# Mutating a minibinder against ArsD

The target is ArsD, the arsenical resistance operon trans-acting repressor, from Actinomycetota.

Target sequence: MRDAADHTSTRSHVDLLVVDKPGVSSGCACSATDPALPRFAGDLEWLRWQGVTVRRIDPRVTGKELGGDADATAAVATHGYESLPIILVDGRVRHVGAYPDRATLTAIVAAAKDGTTGPDEE

Starting minibinder: QSKEEKASTLLSALTYMMEEIKTNAKNEKDRKKAEKKFRKKAHKKIKEDGLSKKELKKTLDEYAEYFKDYGDWLIEIIDEYFALQ

Here is the predicted structure of the unmutated complex.
């Protein structure tokens, strides 16, 4: 059986987008109250080394128009600005309200690679 | 992104690398191969971001409690890169 017509070359490729809480991705990993932010930034860099495309949008830099990104704009319209950070995988919201730990982030990416994405639960 | 933020990001990514190697390496050969690959990626990132030895060590010291289990290993990687320059 040949399904070449349905096949895209990016089935195993993952596109990760983080819409940050304003001011968090000013790149400062040293939030006085949350050492998990240096870990999260490093986790994203590790994912990049593994071939994941990783982008971050900081609303403090872009403003509420989010650089014109359609997926980010739709996510914020749906979940609210107060629900930041929002993490999208291949354009779909997979985590809201907090920066995930390493295990959670790894699971989200692994699920996307398998094409087995859960419902939009957070 | 400031140089300090780039430094902390790199150092934290290396902790993830070390955890993955410790967890997943099946033998010494596999471990050395994985470590060599990721040391090269770390060195490339140091160069791309223009990070100095002083910045990296200052960052490591500033976040010493967070990095304490990896401190000597991170210092080794930093020193290796700058010895080749």
């Amino acid at each position: 059986m040949r399904d070449a017509a349905d096949h895209t070359s990016t089935r195993s490729h993952v596109d990760l987008l983080v819409v940050d809480k304003p001011g968090v991705s000013s790149g400062c990993a040293c939030s006085a109250t949350d050492p998990a932010l240096p870990r999260f930034a490093g986790d994203l860099e590790w994912l990049r080394w593994q071939g994941v495309t990783v982008r971050r949008i900081d609303p403090r830099v872009t403003g509420k128009e989010l650089g014109g990104d359609a997926d980010a704009t739709a996510a914020v319209a749906t979940h609210g600005y107060e629900s930041l950070p929002i993490i999208l995988v291949d354009g779909r919201v997979r985590h809201v309200g907090a920066y995930p730990d390493r295990a959670t982030l790894t699971a989200i990416v692994a699920a996307a690679k398998d094409g087995t994405t859960g419902p939009d639960e957070e | 992104q400031s140089k300090e933020e780039k430094a902390s990001t790199l150092l934290s990514a290396l902790t993830y690398m070390m955890e993955e190697i410790k967890t997943n390496a099946k033998n010494e050969k596999d471990r050395k191969k994985a470590e060599k690959k990721f040391r090269k990626k770390a060195h490339k990132k140091i160069k791309e971001d223009g990070l100095s030895k002083k910045e990296l060590k200052k960052t490591l010291d500033e976040y010493a409690e967070y990095f304490k289990d990896y401190g000597d290993w991170l210092i080794e990687i930093i020193d290796e890169y700058f010895a080749l320059q």

All structures and mutation effects described here are computational predictions, not measurements.

## T9Y and K41F

This pair is predicted to strongly destabilize the complex. In the parent sequence, binder Thr9 rests against target Ala41 and Glu45, and binder Lys41 against target Trp49. The variant cannot be placed reliably on the target. Either aromatic ring may be too bulky for its site.

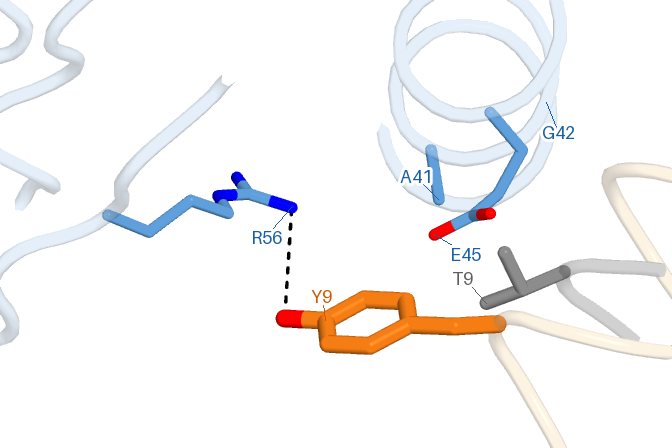
T9Y near target Ala41, Gly42, Glu45 and Arg56, with the old side chain gray, the new one orange and target residues blue. Each close-up shows one of several predicted models, with close polar atoms joined by dashes; a bond that most other predictions lack is treated as absent in the text.

## L10Y and M17Q

Together, L10Y and M17Q are predicted to destabilize the complex. Binder Leu10 and Met17, both in helix 1, originally cover target Trp49 and Trp46, respectively. No dependable binding mode emerges for the variant, perhaps because more polar side chains suit these tryptophans less well.

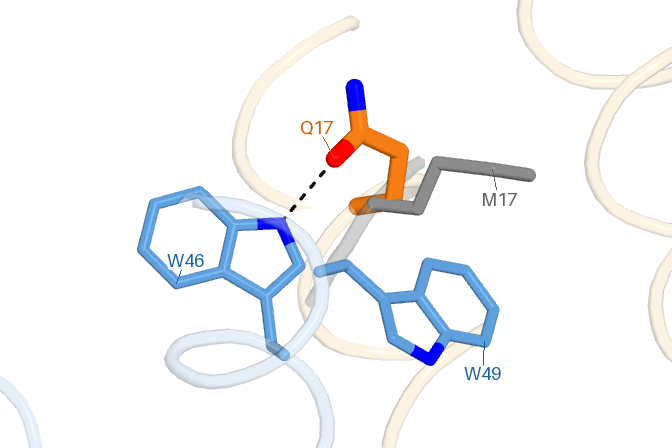
M17Q beside target Trp46 and Trp49.

## L14I and Y16P

A large destabilization is predicted for L14I with Y16P. In the parent sequence, binder Leu14 touches target Trp49, while binder Tyr16 lies against target Asp43, Trp46 and Arg102 and hydrogen-bonds to Thr106. The variant's placement is uncertain. Proline lacks a backbone hydrogen-bond donor and may distort helix 1, though isoleucine could also contribute.

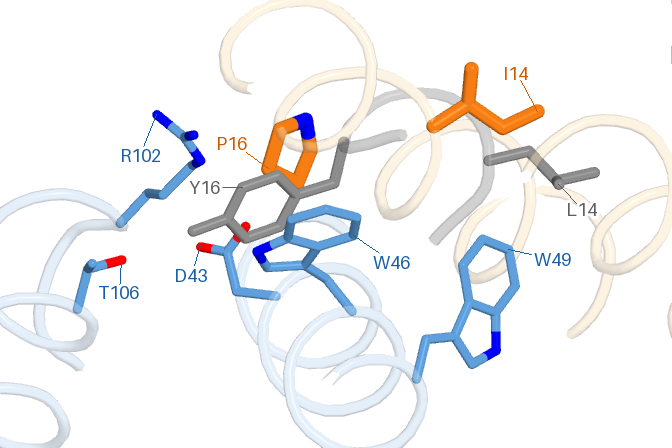
Y16P and L14I with target Asp43, Trp46, Trp49, Arg102 and Thr106.

## Y16E and K45R

These mutations are predicted to destabilize the complex severely. Binder Lys45, in helix 2, starts out salt-bridged to target Glu45, a pairing that arginine could in principle keep. Binder Glu16, however, would bring negative charge near target Asp43. Repulsion is plausible, but the model finds no convincing arrangement to inspect.

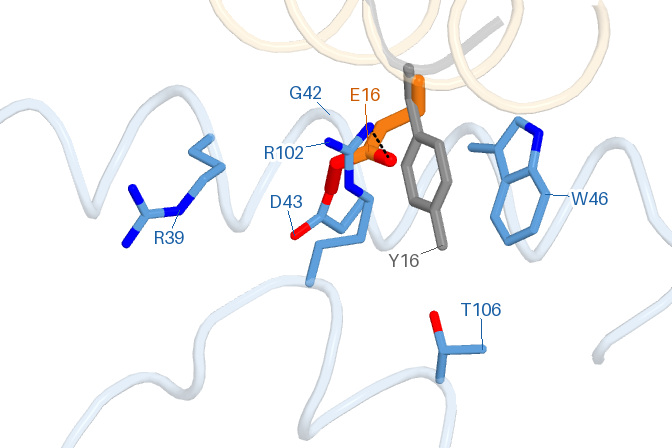
Y16E among target Arg39, Asp43, Trp46, Arg102 and Thr106.

## A13Q and Y16Q

The predicted effect of these two glutamines is strongly destabilizing. Binder Ala13 sits against target Gly42 and Glu45, where a longer side chain may not fit, and binder position 16 again loses its ring. With no reliable model of the complex, the two effects cannot be separated.

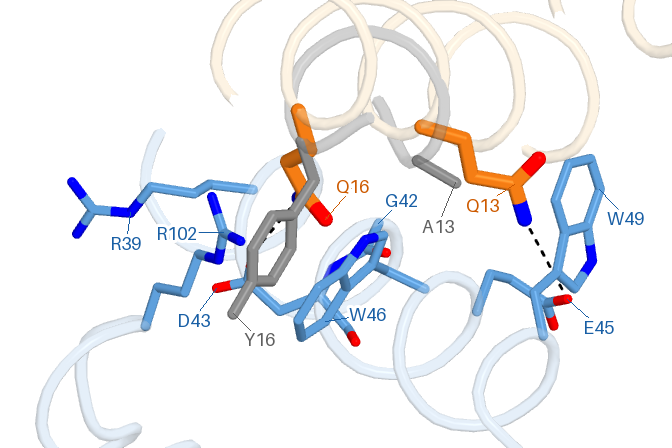
Y16Q and A13Q with target Gly42, Asp43, Glu45, Trp46 and Trp49.

## S12T and E19Y

This variant is predicted to greatly destabilize the complex. In the parent sequence, binder Ser12 hydrogen-bonds to the backbone of target Pro38, and binder Glu19 forms a salt bridge with target Arg102. The variant has no clear docking position. Tyrosine cannot supply that charge pair, and threonine's branch may fit poorly.

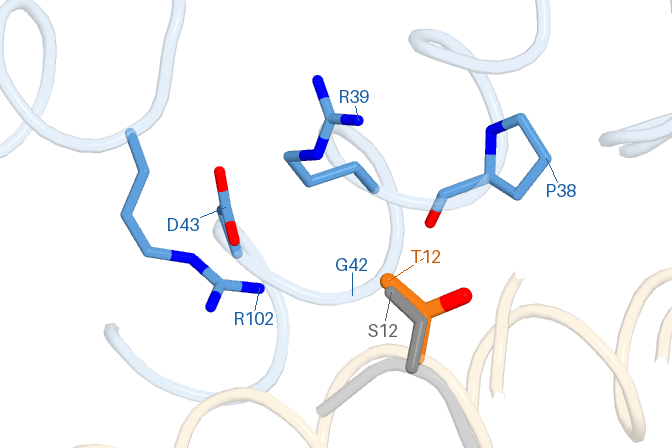
S12T, overlaid on the earlier design's pose, near target Pro38, Arg39 and Gly42.

## S12F and E20N

S12F with E20N is predicted to strongly stabilize the complex. Binder Phe12 trades serine's hydrogen bond for packing against target Pro38 and Arg39, while binder Asn20 touches target Trp46 as glutamate did. In helix 3, binder Tyr63 loses its hydrogen bond to the target Cys30 backbone, and binder Tyr66 stops packing against target Arg39.

A flat ring suits a proline and an arginine's long side chain, making Phe12 the likelier contributor, although this pair cannot establish that. Both mutations enter the parent sequence.

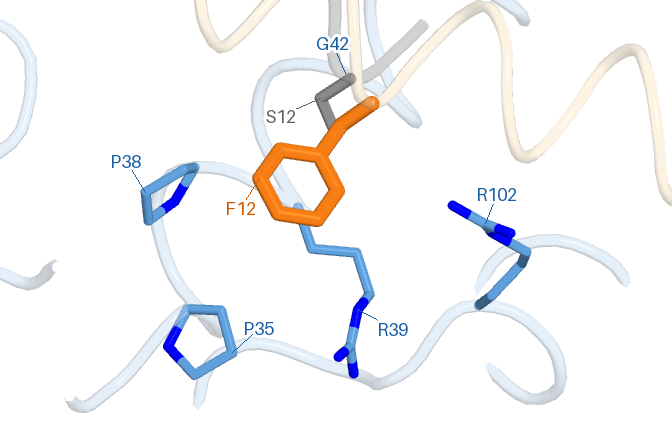
S12F beside target Pro35, Pro38, Arg39 and Gly42.

## Y16F and Y63K

Predicted stability is essentially unchanged by Y16F with Y63K. Binder Phe16 keeps tyrosine's packing but lacks the hydrogen bond to target Thr106. Binder Lys63 gives up Tyr63's contacts with target Ala32, Pro35 and Pro38, while binder Ala42 gains one with target Trp49. The lost interactions seem dispensable or compensated, and the parent sequence stays.

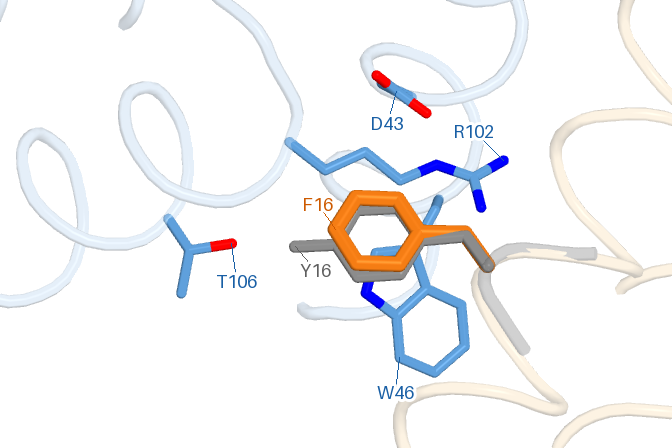
Y16F with target Asp43, Trp46, Arg102 and Thr106.

## E4W and F38I

The model predicts that this pair destabilizes the complex. Binder Trp4 reaches target Cys30, where glutamate had no consistent partner, and binder Met17 gains contact with target Trp49. In helix 2, however, binder Ile38 loses phenylalanine's contact with target Trp46. That lost aromatic packing may outweigh the gains.

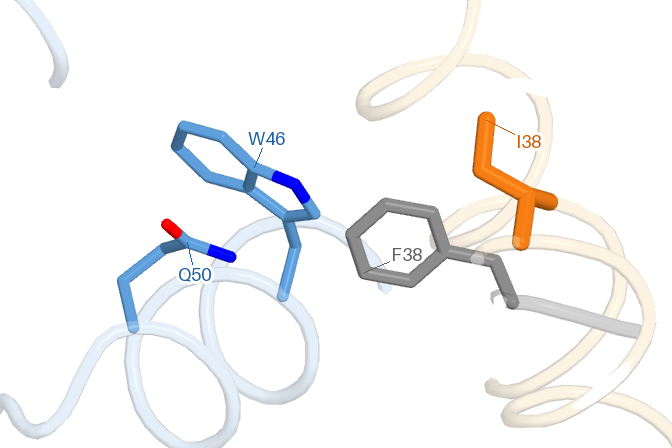
F38I near target Trp46 and Gln50.

## T15Y and K41L

Combining T15Y with K41L is predicted to destabilize the complex substantially. Binder Thr15 hydrogen-bonds to target Arg102, whereas Tyr15 finds no lasting partner, and binder Tyr16 loses its bond to target Thr106. Binder Leu41 still touches target Trp49, as lysine did, so the change at position 15 is the more apparent suspect.

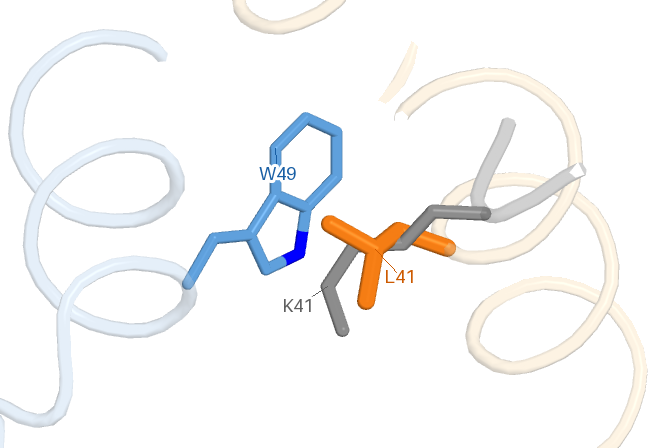
K41L beside target Trp49.

## F12L

On its own, F12L is predicted to sharply destabilize the complex. Binder Phe12 lies against target Pro38 and Arg39, but the leucine variant has no well-defined placement. Hydrophobicity alone appears insufficient here.

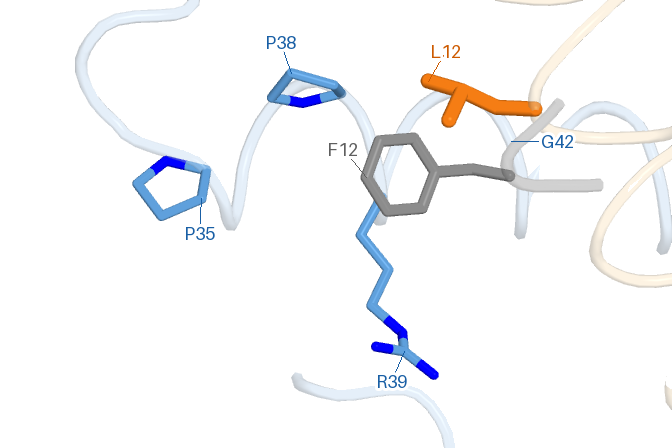
F12L near target Pro35, Pro38, Arg39 and Gly42.

## F12I

Isoleucine at binder position 12 is also predicted to strongly destabilize the complex. It keeps contact with target Pro38 and Arg39 and takes over from binder Ala13 in touching target Gly42. Binder Tyr66 even gains a hydrogen bond to the target Pro35 backbone. These contacts do not explain the loss, which may reflect a need for a flat ring.

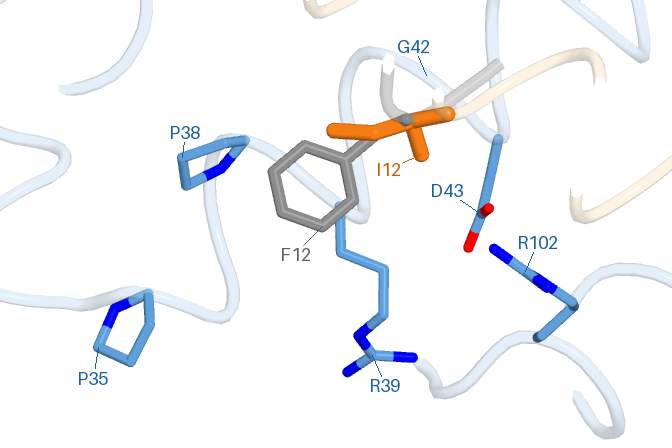
F12I among target Pro35, Pro38, Arg39 and Gly42.

## T15D and K41I

This combination is predicted to stabilize the complex. Binder Asp15 turns threonine's hydrogen bond with target Arg102 into a salt bridge, and binder Ile41 replaces lysine against target Trp49. Opposite charge suits the arginine and a nonpolar side chain suits the tryptophan, so either could help. Both join the parent sequence.

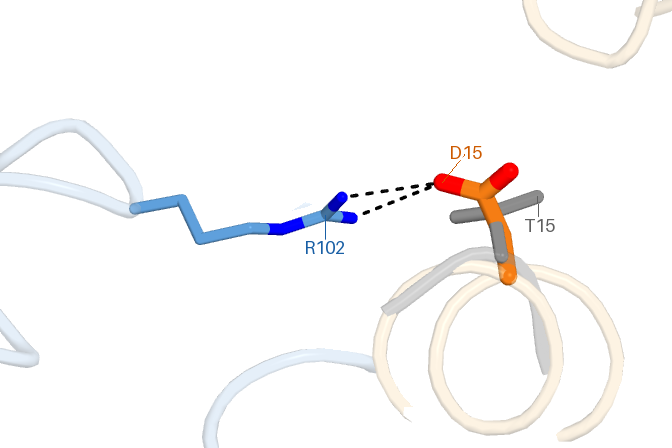
T15D beside target Arg102.

## F12L with Asp15 and Ile41

In the updated parent sequence, F12L is again predicted to greatly destabilize the complex. This time binder Leu12 does settle against target Pro38 and Arg39, but binder Tyr63 loses contact with target Pro35. Leucine evidently reaches the same partners as phenylalanine, probably without matching its fit.

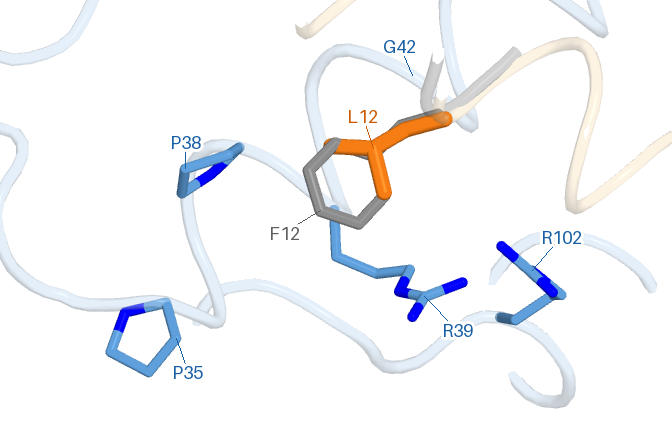
F12L with target Pro35, Pro38, Arg39, Gly42 and Arg102.

## Y16G

Y16G is predicted to stabilize the complex. Binder Tyr16 packs against target Asp43, Trp46 and Arg102 and bonds to Thr106, whereas glycine only grazes Trp46 and Arg102. The contacts offer no explanation, and glycine usually disfavors helices. Removing the side chain might ease crowding around target Arg102. The earlier proline, glutamate and glutamine variants carried second mutations and lacked Phe12, so they never established a need for the ring. Gly16 is carried forward.

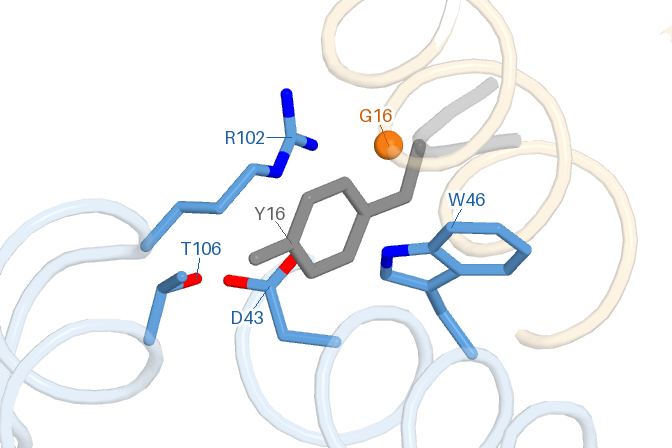
Y16G near target Asp43, Trp46, Arg102 and Thr106.

## A42P

Marked destabilization is predicted for A42P. Binder Ala42 has no persistent target contact in the parent sequence, yet the variant cannot be positioned with confidence. Proline probably disrupts helix 2, which presents binder Phe38, Ile41 and Lys45 to the target. Alanine stays.

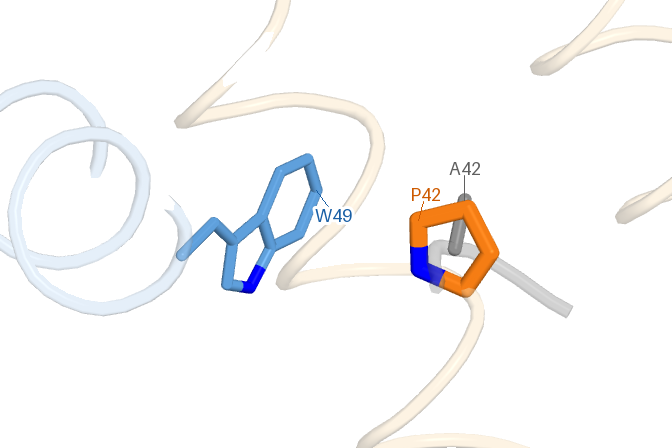
A42P, overlaid on the earlier design's pose, near target Trp49.

## The final design

The best design carries S12F, T15D, Y16G, E20N and K41I. Its interface is confidently modelled, and the complex is predicted to be far more stable than the starting one.

Final sequence: QSKEEKASTLLFALDGMMENIKTNAKNEKDRKKAEKKFRKIAHKKIKEDGLSKKELKKTLDEYAEYFKDYGDWLIEIIDEYFALQ

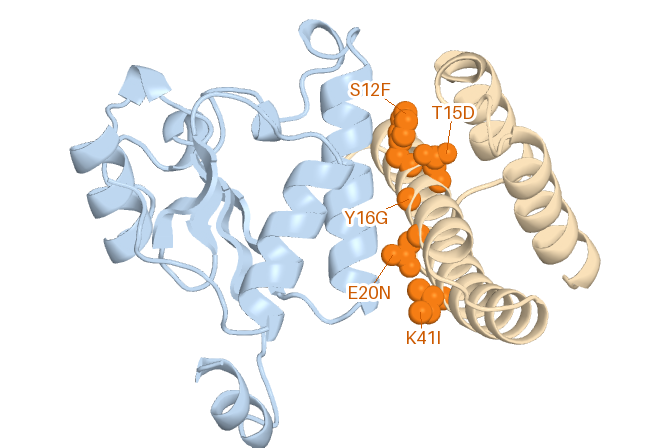
The final complex, with the target pale blue, the binder pale orange and side chains that differ from the start as orange spheres.

## What ArsD wants from a binder

The predictions favor largely nonpolar cover for target Trp46 and Trp49, supplied by binder Leu10, Ala13, Leu14, Met17, Phe38 and Ile41, with Asn20 also touching Trp46. The clearest preference is for phenylalanine at binder position 12, against target Pro38 and Arg39, where leucine and isoleucine are poor substitutes. Binder Tyr63 and Tyr66 add packing on target Pro35, although Tyr63 appears replaceable.

Complementary charges complete the modelled interface: binder Asp15 and Glu19 pair with target Arg102, and binder Lys45 with target Glu45. At binder position 16, glycine is favored over tyrosine despite its sparse contacts.

The predictions argue against proline within the binding helices. More tentatively, since the evidence comes from paired mutations, they discourage enlarging binder Thr9 or Ala13, adding polarity at positions 10 and 17, removing the Phe38 ring, or replacing the partners of target Arg102 with tyrosine.